A protein surface that mixes arginines and lysines with tyrosines, methionines and leucines poses a chemical problem: a binder must cover the greasy groups without stranding the charged ones away from water. Here that surface belongs to an archaeal methylated-DNA--[protein]-cysteine S-methyltransferase, a DNA repair protein, and the partner is a 73-residue minibinder. Nobody has measured binding here; every structure and outcome is a computed prediction.

Target sequence: MNSLKEILGRRVFVKFLLQNNDVIAYAWHYTKERALNHMRRIMDYHLLEGKISSSRNLEEWLAKRLREVLIDGKRFRLPEIEYKNRRVYIELTKVPHGETITYGELSKRAGIRYPEMLVTLMRNPLQVLIPCHRLLTKRGTLMGFYPLGKEVKKQLLEMEMKSNKVDPIEM

Starting binder: EEEEEEEELEELMLRRLEAVEDLAFLLDIIKELKKEDDDDDEDELEELIRAYKRLVRAAEELEEEIEEMEEEQ

Structure prediction before any mutation:
């Protein structure tokens, strides 16, 4: 059983970027070619180098990390990698499990101009672990979810809301 | 070589598809900001519209590059 498929609701292909055997980025898409191209865009944006790899073990590692964030409510700890506009990712990881903030509030907290922040979000090196799914509009609506689509974002938020009944609200 | 040129074209086509996805994402956000009745968002909307227009121009340049390579085949 593909645990990533269960979490995301769809089968995806994942490419991982490794430095010193640590995962510093991953990219997923509905085809291998699109996943690889998305990885290259992440690497270009952040000026990252490393070994691009894929394996069942890496997918199991990712699925476990995703369950820890989405179900167990653990706050993901951002690696000490010089990602471009790192403040956006830092502020996003502060959004607690089961809560959301607006794109405008994230822009304000990070001190990054709104259009630049959006590009930074589309180049999220550790999607969902850096909880890009916890963003809503001021109206409370979903927007797109790059690159997998807003239906995946809806499923991730629903998964969090169900698990939130077990754990207290985080600060 | 012909094989290298074909791979380059395929890569450009993938970049085109992803550019369309980027633009669709940004357009949805622009539409949501326009629906919000909040003057504080006006600067964000204006900046985003300018960024969107720049990406449209970049996508048009990519399309021209793809067309040029297809004609050379």
């Amino acid at each position: 059983m593909n645990s990533l498929k269960e979490i995301l609701g769809r089968r995806v292909f994942v490419k991982f970027l490794l430095q010193n055997n640590d995962v510093i980025a991953y990219a997923w898409h509905y085809t291998k070619e699109r996943a690889l191209n998305h990885m290259r865009r992440i690497m270009d944006y952040h000026l990252l180098e490393g070994k691009i790899s894929s394996s069942r073990n890496l997918e199991e590692w990712l699925a476990k990390r995703l369950r820890e964030v989405l179900i167990d409510g653990k706050r993901f700890r951002l690696p000490e990698i010089e990602y471009k506009n790192r403040r956006v990712y830092i502020e996003l990881t502060k959004v607690p499990h089961g809560e959301t903030i607006t794109y405008g509030e994230l822009s304000k907290r990070a001190g990054i101009r709104y259009p630049e922040m959006l590009v930074t979000l589309m180049r999220n090196p550790l999607q969902v672990l850096i909880p890009c799914h916890r963003l809503l509009t001021k109206r409370g609506t979903l927007m797109g979810f790059y690159p997998l689509g807003k239906e995946v974002k809806k499923q991730l938020l629903e998964m969090e809301m169900k698990s939130n009944k077990v754990d207290p609200i985080e600060m | 070589e012909e094989e290298e040129e074909e791979e380059e074209l395929e890569e450009l086509m993938l970049r085109r598809l992803e550019a369309v996805e980027d633009l669709a994402f940004l357009l949805d956000i622009i539409k949501e900001l326009k629906k919000e009745d909040d003057d504080d968002d006006e600067d964000e909307l204006e900046e985003l519209i300018r960024a969107y227009k720049r990406l449209v121009r970049a996508a048009e340049e990519l399309e021209e590059e793809i067309e040029e390579m297809e004609e050379e085949q």

Each trial alters the parent sequence, meaning the best design so far, and is compared with it.

## Trial 1: Position 29

Does I to H at position 29, in the binder's first helix, favour or disfavour binding? The starting design has no reliable placement on the target, so the isoleucine's contacts are unknown.

Prediction: It strongly favours binding, and this becomes the parent sequence. H29 nestles among target Y103, Y114, L118 and M143 and hydrogen-bonds to Y114. Histidine probably suits this partly polar pocket because its ring offers both a packing surface and hydrogen-bonding nitrogens.

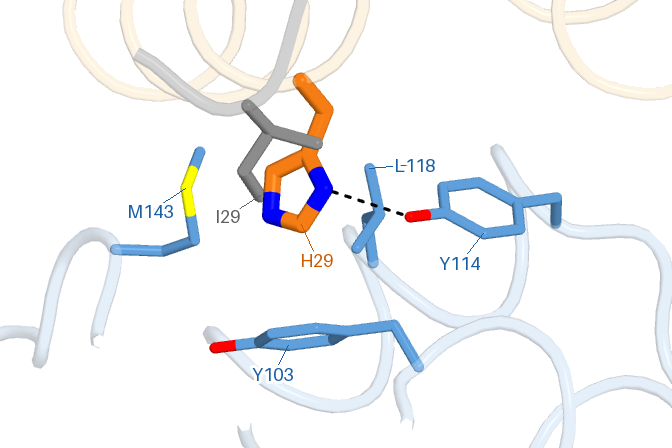
I to H at position 29, with the old side chain gray, the new one orange, and target Y103, Y114, L118 and M143 blue. Throughout, dashed lines are the polar contacts of just the one model drawn; only those that persist from model to model count as bonds in the text.

## Trial 2: Position 22

Does D to E at position 22 strengthen the binder's hold? This first-helix aspartate forms salt bridges with target R41 and R123.

Prediction: No, binding gets weaker. E22 keeps the bridge to R123 and meets target M122, but loses R41. With the charge unchanged, the longer side chain seems the poorer fit.

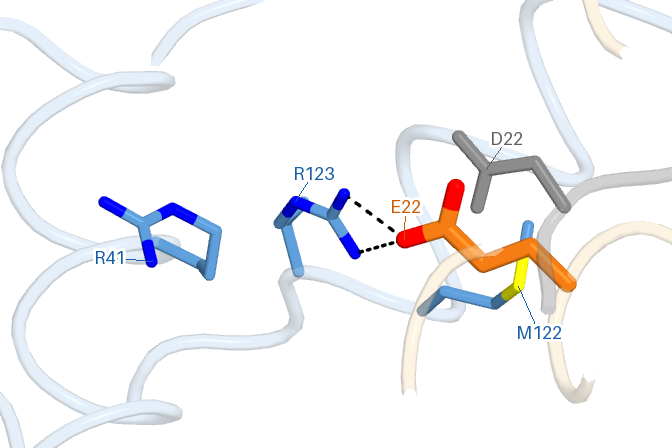
D to E at position 22, beside target R41, M122 and R123.

## Trial 3: Positions 20 and 36

Would V to I at position 20 with E to S at position 36 hurt the binder's grip? Both lie in the first helix. V20 makes no lasting target contact, while E36 rests against target K138 and R139 and hydrogen-bonds to the K138 backbone.

Prediction: No, binding should hold steady, and the parent sequence stays. Neither new residue engages the target, and binder L26 loses target L118. The contacts of E36 appear dispensable.

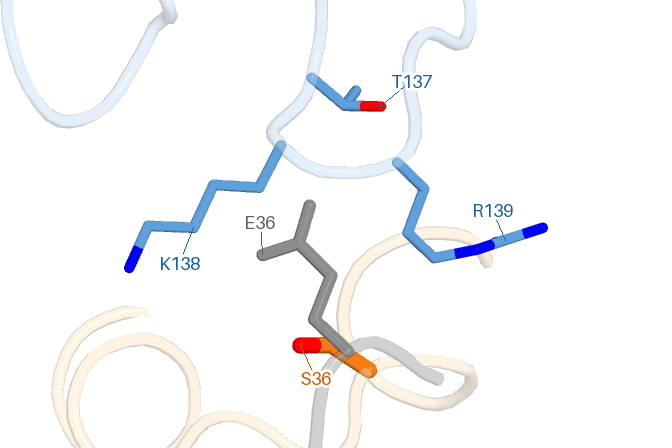
E to S at position 36, near target T137, K138 and R139.

## Trial 4: Positions 36 and 38

Do E to D at position 36 and D to W at position 38 affect binding? Binder E36 touches target K138 and R139, and D38, in the binder's loop, pairs with K138.

Prediction: They don't appear to, and neither is kept. D36 gains a salt bridge to R139, while W38 finds no stable partner. Gain and loss may cancel, or both may matter little.

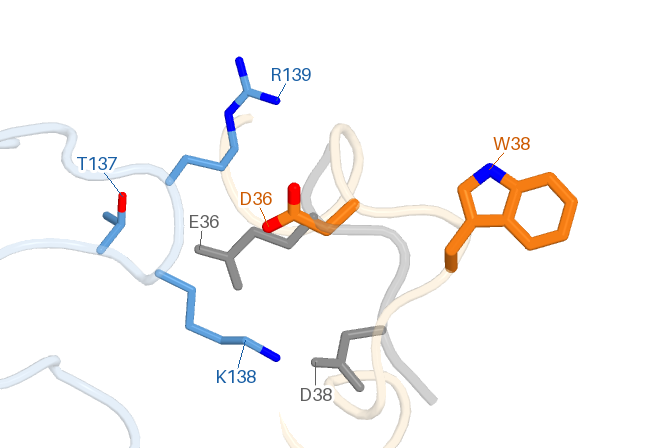
E to D at position 36 and D to W at position 38, near target T137, K138 and R139.

## Trial 5: Position 33

Does L to W at position 33 favour or disfavour binding? This first-helix leucine leans on target Y114.

Prediction: It disfavours binding. W33 still touches Y114, but binder E44 loses that tyrosine and binder D41 loses its bridge to target K138. Although contacts appear elsewhere, the bulky ring may displace the second helix.

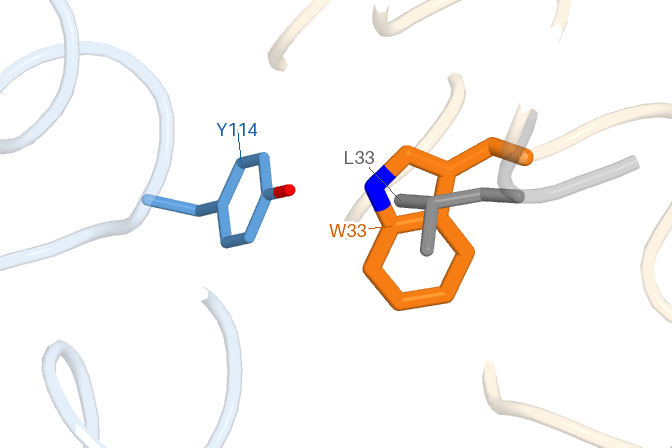
L to W at position 33, beside target Y114.

## Trial 6: Position 48

Does L to I at position 48 tighten the binder's hold? This second-helix leucine sits against target Y114 and P115.

Prediction: No, binding gets weaker. I48 touches the same residues, so the contacts don't explain it. Branching nearer the backbone may fit less comfortably.

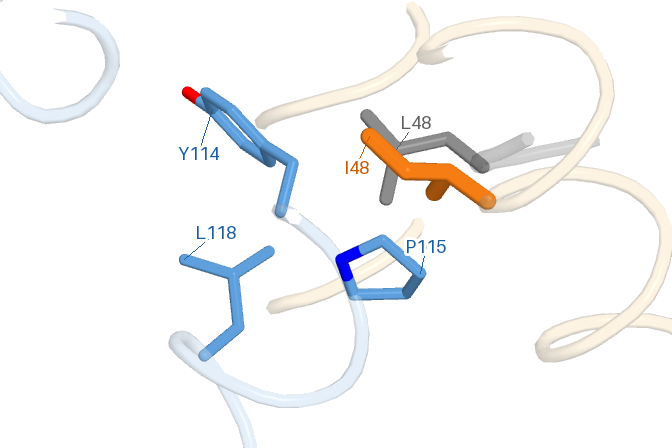
L to I at position 48, with target Y114, P115 and L118.

## Trial 7: Positions 28 and 47

Would D to E at position 28 with E to Q at position 47 hurt the grip? In the first helix, D28 only grazes target M143. In the second, E47 pairs with target R113 and touches P115.

Prediction: No, the grip should improve, and both substitutions join the parent sequence. E28 lies against target M143, hydrogen-bonds to the G144 backbone and forms a salt bridge with K150. Q47 contacts target R113 and P115 and hydrogen-bonds to the Y114 backbone. At target Y146, packing by binder F25 replaces a hydrogen bond from binder E21. Glutamate's reach and glutamine's amide could each help, but their effects aren't separated.

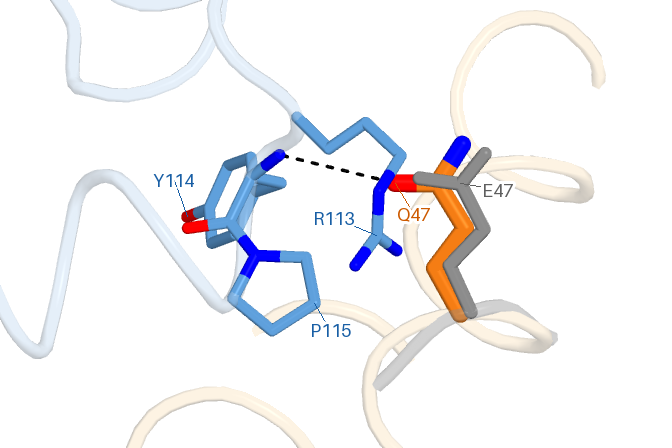
E to Q at position 47, with target R113, Y114 and P115.

## Trial 8: Positions 22 and 42

Do D to E at position 22 and E to K at position 42 affect binding? D22 bridges target R41 and R123, while E42, in the second helix, has no consistent target contact.

Prediction: They seem to: binding weakens. E22 again trades target R41 for M122, and binder L26 loses target L118. K42 stays unengaged, so position 22 is the likelier cause.

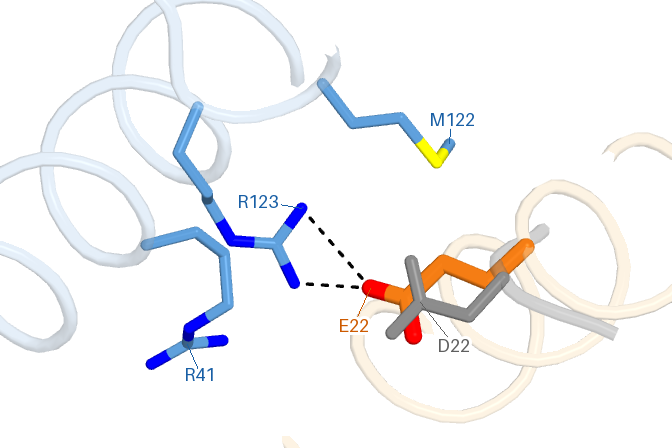
D to E at position 22, near target R41, M122 and R123.

## Trial 9: Position 51

Does A to K at position 51 favour or disfavour binding? This second-helix alanine abuts target P115.

Prediction: It disfavours binding. K51 keeps P115 and adds a salt bridge to target E116, but binder Q47 loses its hydrogen bond to the target backbone. Crowding may outweigh the bridge and the packing gained elsewhere.

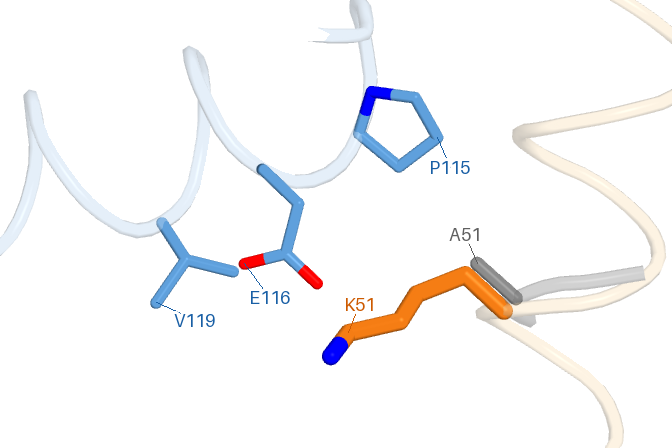
A to K at position 51, with target P115, E116 and V119.

## Trial 10: Position 15

Does R to D at position 15 strengthen binding? This first-helix arginine has no regular partner on the target.

Prediction: No, binding gets weaker. D15 has none either, though distant binder Q47 loses its hydrogen bond. The effect may be indirect, since aspartate supports helices less well than arginine.

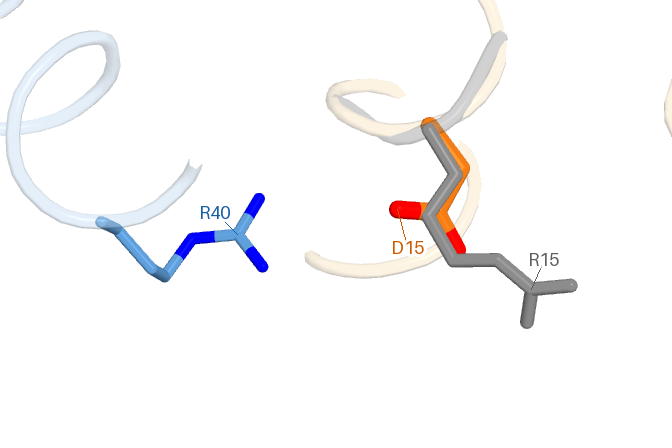
R to D at position 15, with target R40.

## Trial 11: Position 44

Would E to A at position 44 hurt the grip? This second-helix glutamate lies against target Y114.

Prediction: Yes, it would weaken binding. A44 still touches Y114, and binder L33 gains contact with it too, so the contacts offer no clear explanation.

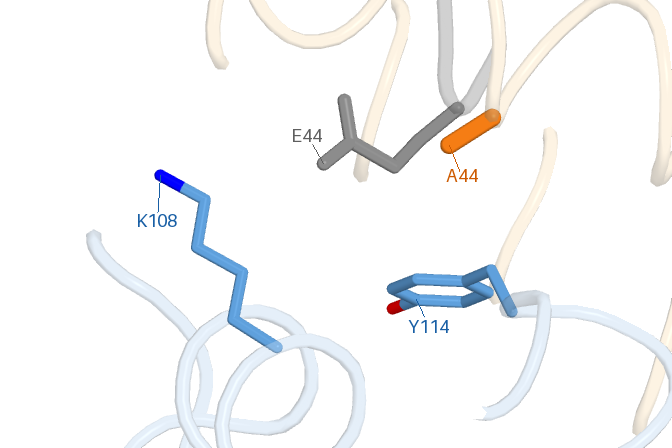
E to A at position 44, with target K108 and Y114.

## Trial 12: Position 36

Does E to S at position 36, on its own, affect binding? The glutamate contacts target R139 and K138, including the lysine's backbone.

Prediction: It doesn't appear to, and the parent sequence is unchanged. S36 gives up those contacts, with some reshuffling around target Y114 and Y146. This again suggests a tolerant position.

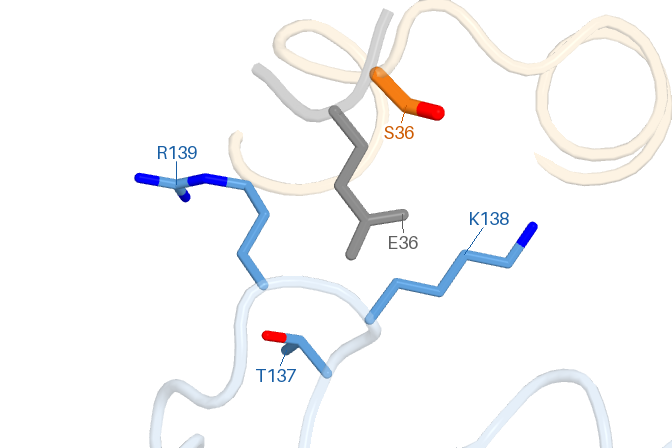
E to S at position 36, beside target T137, K138 and R139.

## Trial 13: Positions 36 and 48

Do E to N at position 36 and L to F at position 48 favour or disfavour binding? E36 meets target K138 and R139, and L48 meets target Y114 and P115.

Prediction: They strongly disfavour it. N36 retains only R139. F48 adds target L118, but binder Q47 loses both P115 and its hydrogen bond. Since position 36 tolerates other changes, the larger ring is the main suspect, though it isn't tested alone.

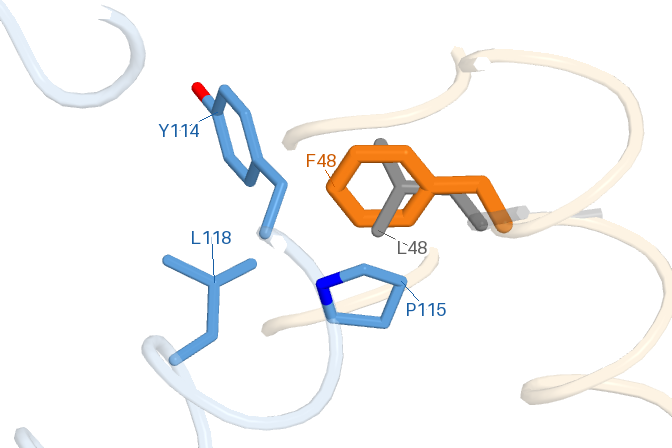
L to F at position 48, with target Y114, P115 and L118.

## Trial 14: Position 22

Does D to A at position 22 strengthen the hold? The aspartate pairs with target R41 and R123.

Prediction: No, binding gets weaker. A22 touches only target M122, and binder E21 also loses its bridge to R41. A methyl group probably cannot replace a well-placed charge.

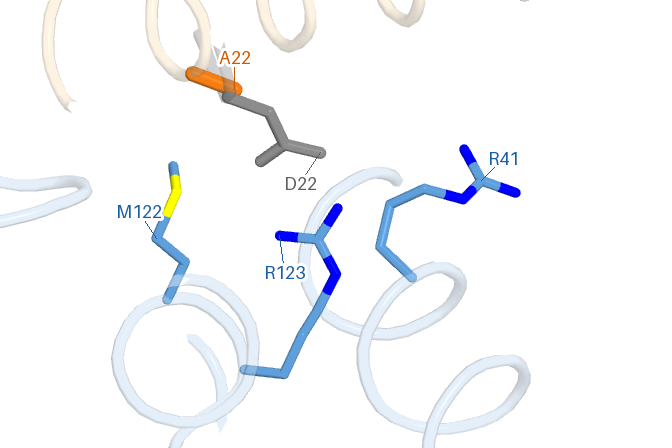
D to A at position 22, with target R41, M122 and R123.

## Trial 15: Positions 15 and 22

Would R to D at position 15 with D to E at position 22 hurt the grip? Binder R15 makes no lasting contact, while D22 bridges target R41 and R123.

Prediction: Yes, it would weaken binding. Here E22 bridges both arginines and reaches target M122 and Y146, while D15 engages target N37 and R41. Yet binder E21 loses R41, F25 loses Y146 and Q47 loses its hydrogen bond. The new contacts may come at the expense of a better overall seating.

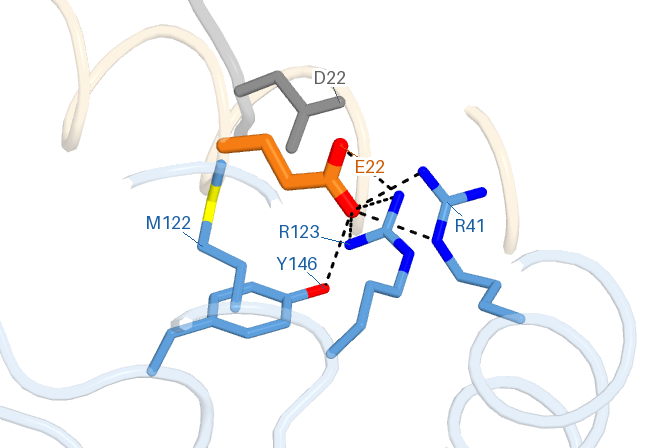
D to E at position 22, with target R41, M122, R123 and Y146.

## Trial 16: Positions 22 and 73

Do D to E at position 22 and Q to L at position 73 affect binding? D22 holds target R41 and R123, while Q73, the binder's last residue, has no settled contact.

Prediction: They seem to: binding weakens. E22 swaps target R41 for M122 and binder L26 loses target L118, although binder E18 gains a bridge to R123. L73 remains unengaged, which again points to position 22.

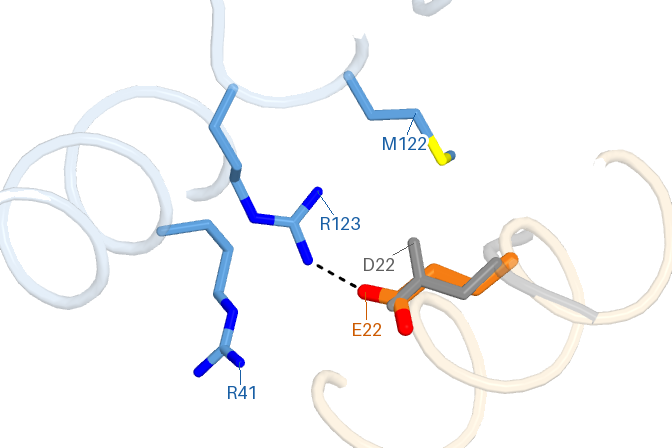
D to E at position 22, alongside target R41, M122 and R123.

## Trial 17: Position 51

Does A to H at position 51 favour or disfavour binding? The alanine rests on target P115.

Prediction: It strongly disfavours binding. H51 still touches P115, while binder E21 replaces F25 at target Y146. These shifts hardly explain so large a drop, but the ring may need more room than is available.

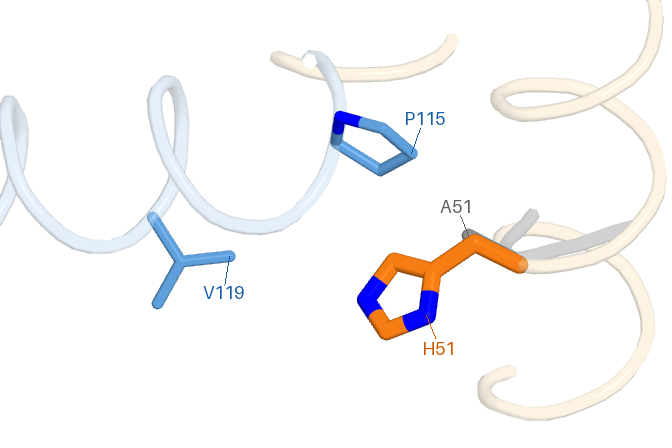
A to H at position 51, with target P115 and V119.

## What this target wants

The best design comes from trial 7 and carries I to H at position 29, D to E at position 28 and E to Q at position 47. It has a confidently modelled interface and is predicted to bind far better than the start.

Final binder: EEEEEEEELEELMLRRLEAVEDLAFLLEHIKELKKEDDDDDEDELEQLIRAYKRLVRAAEELEEEIEEMEEEQ

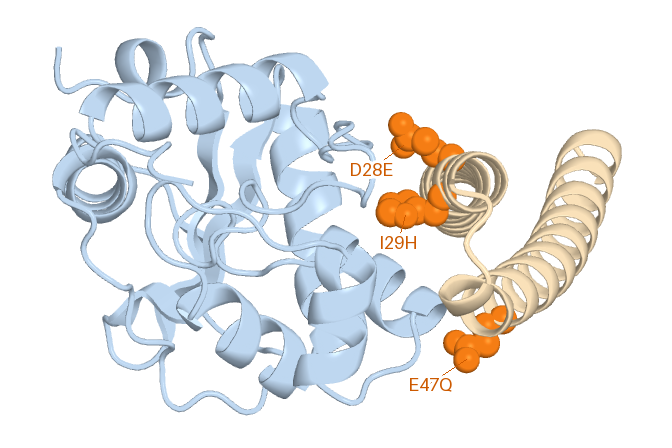
The whole final complex, with the target pale blue, the binder pale orange and the side chains that differ from the start as orange spheres.

In the binder's first helix, the predictions favour histidine at 29, to pack and hydrogen-bond among the target's tyrosines, and a short acid at 22, facing target R41 and R123. Binder F25 and L26 cover hydrophobic surface around target L118, and binder E32 engages target T137, R139 and T141, though these positions go untested. Glutamate at 28 and glutamine at 47 are favoured as a pair, each reaching the target's backbone.

In the second helix, which crosses target Y114 and P115, the predictions favour glutamate at 44, leucine at 48 and a small alanine at 51. Position 36 accepts serine despite the lost contacts. They argue against large side chains at 51, tryptophan at 33, aspartate at 15, reshaping the leucine at 48, and lengthening or removing the acid at 22. At this site, an extra salt bridge is no guarantee of better predicted binding when the existing fit is disturbed.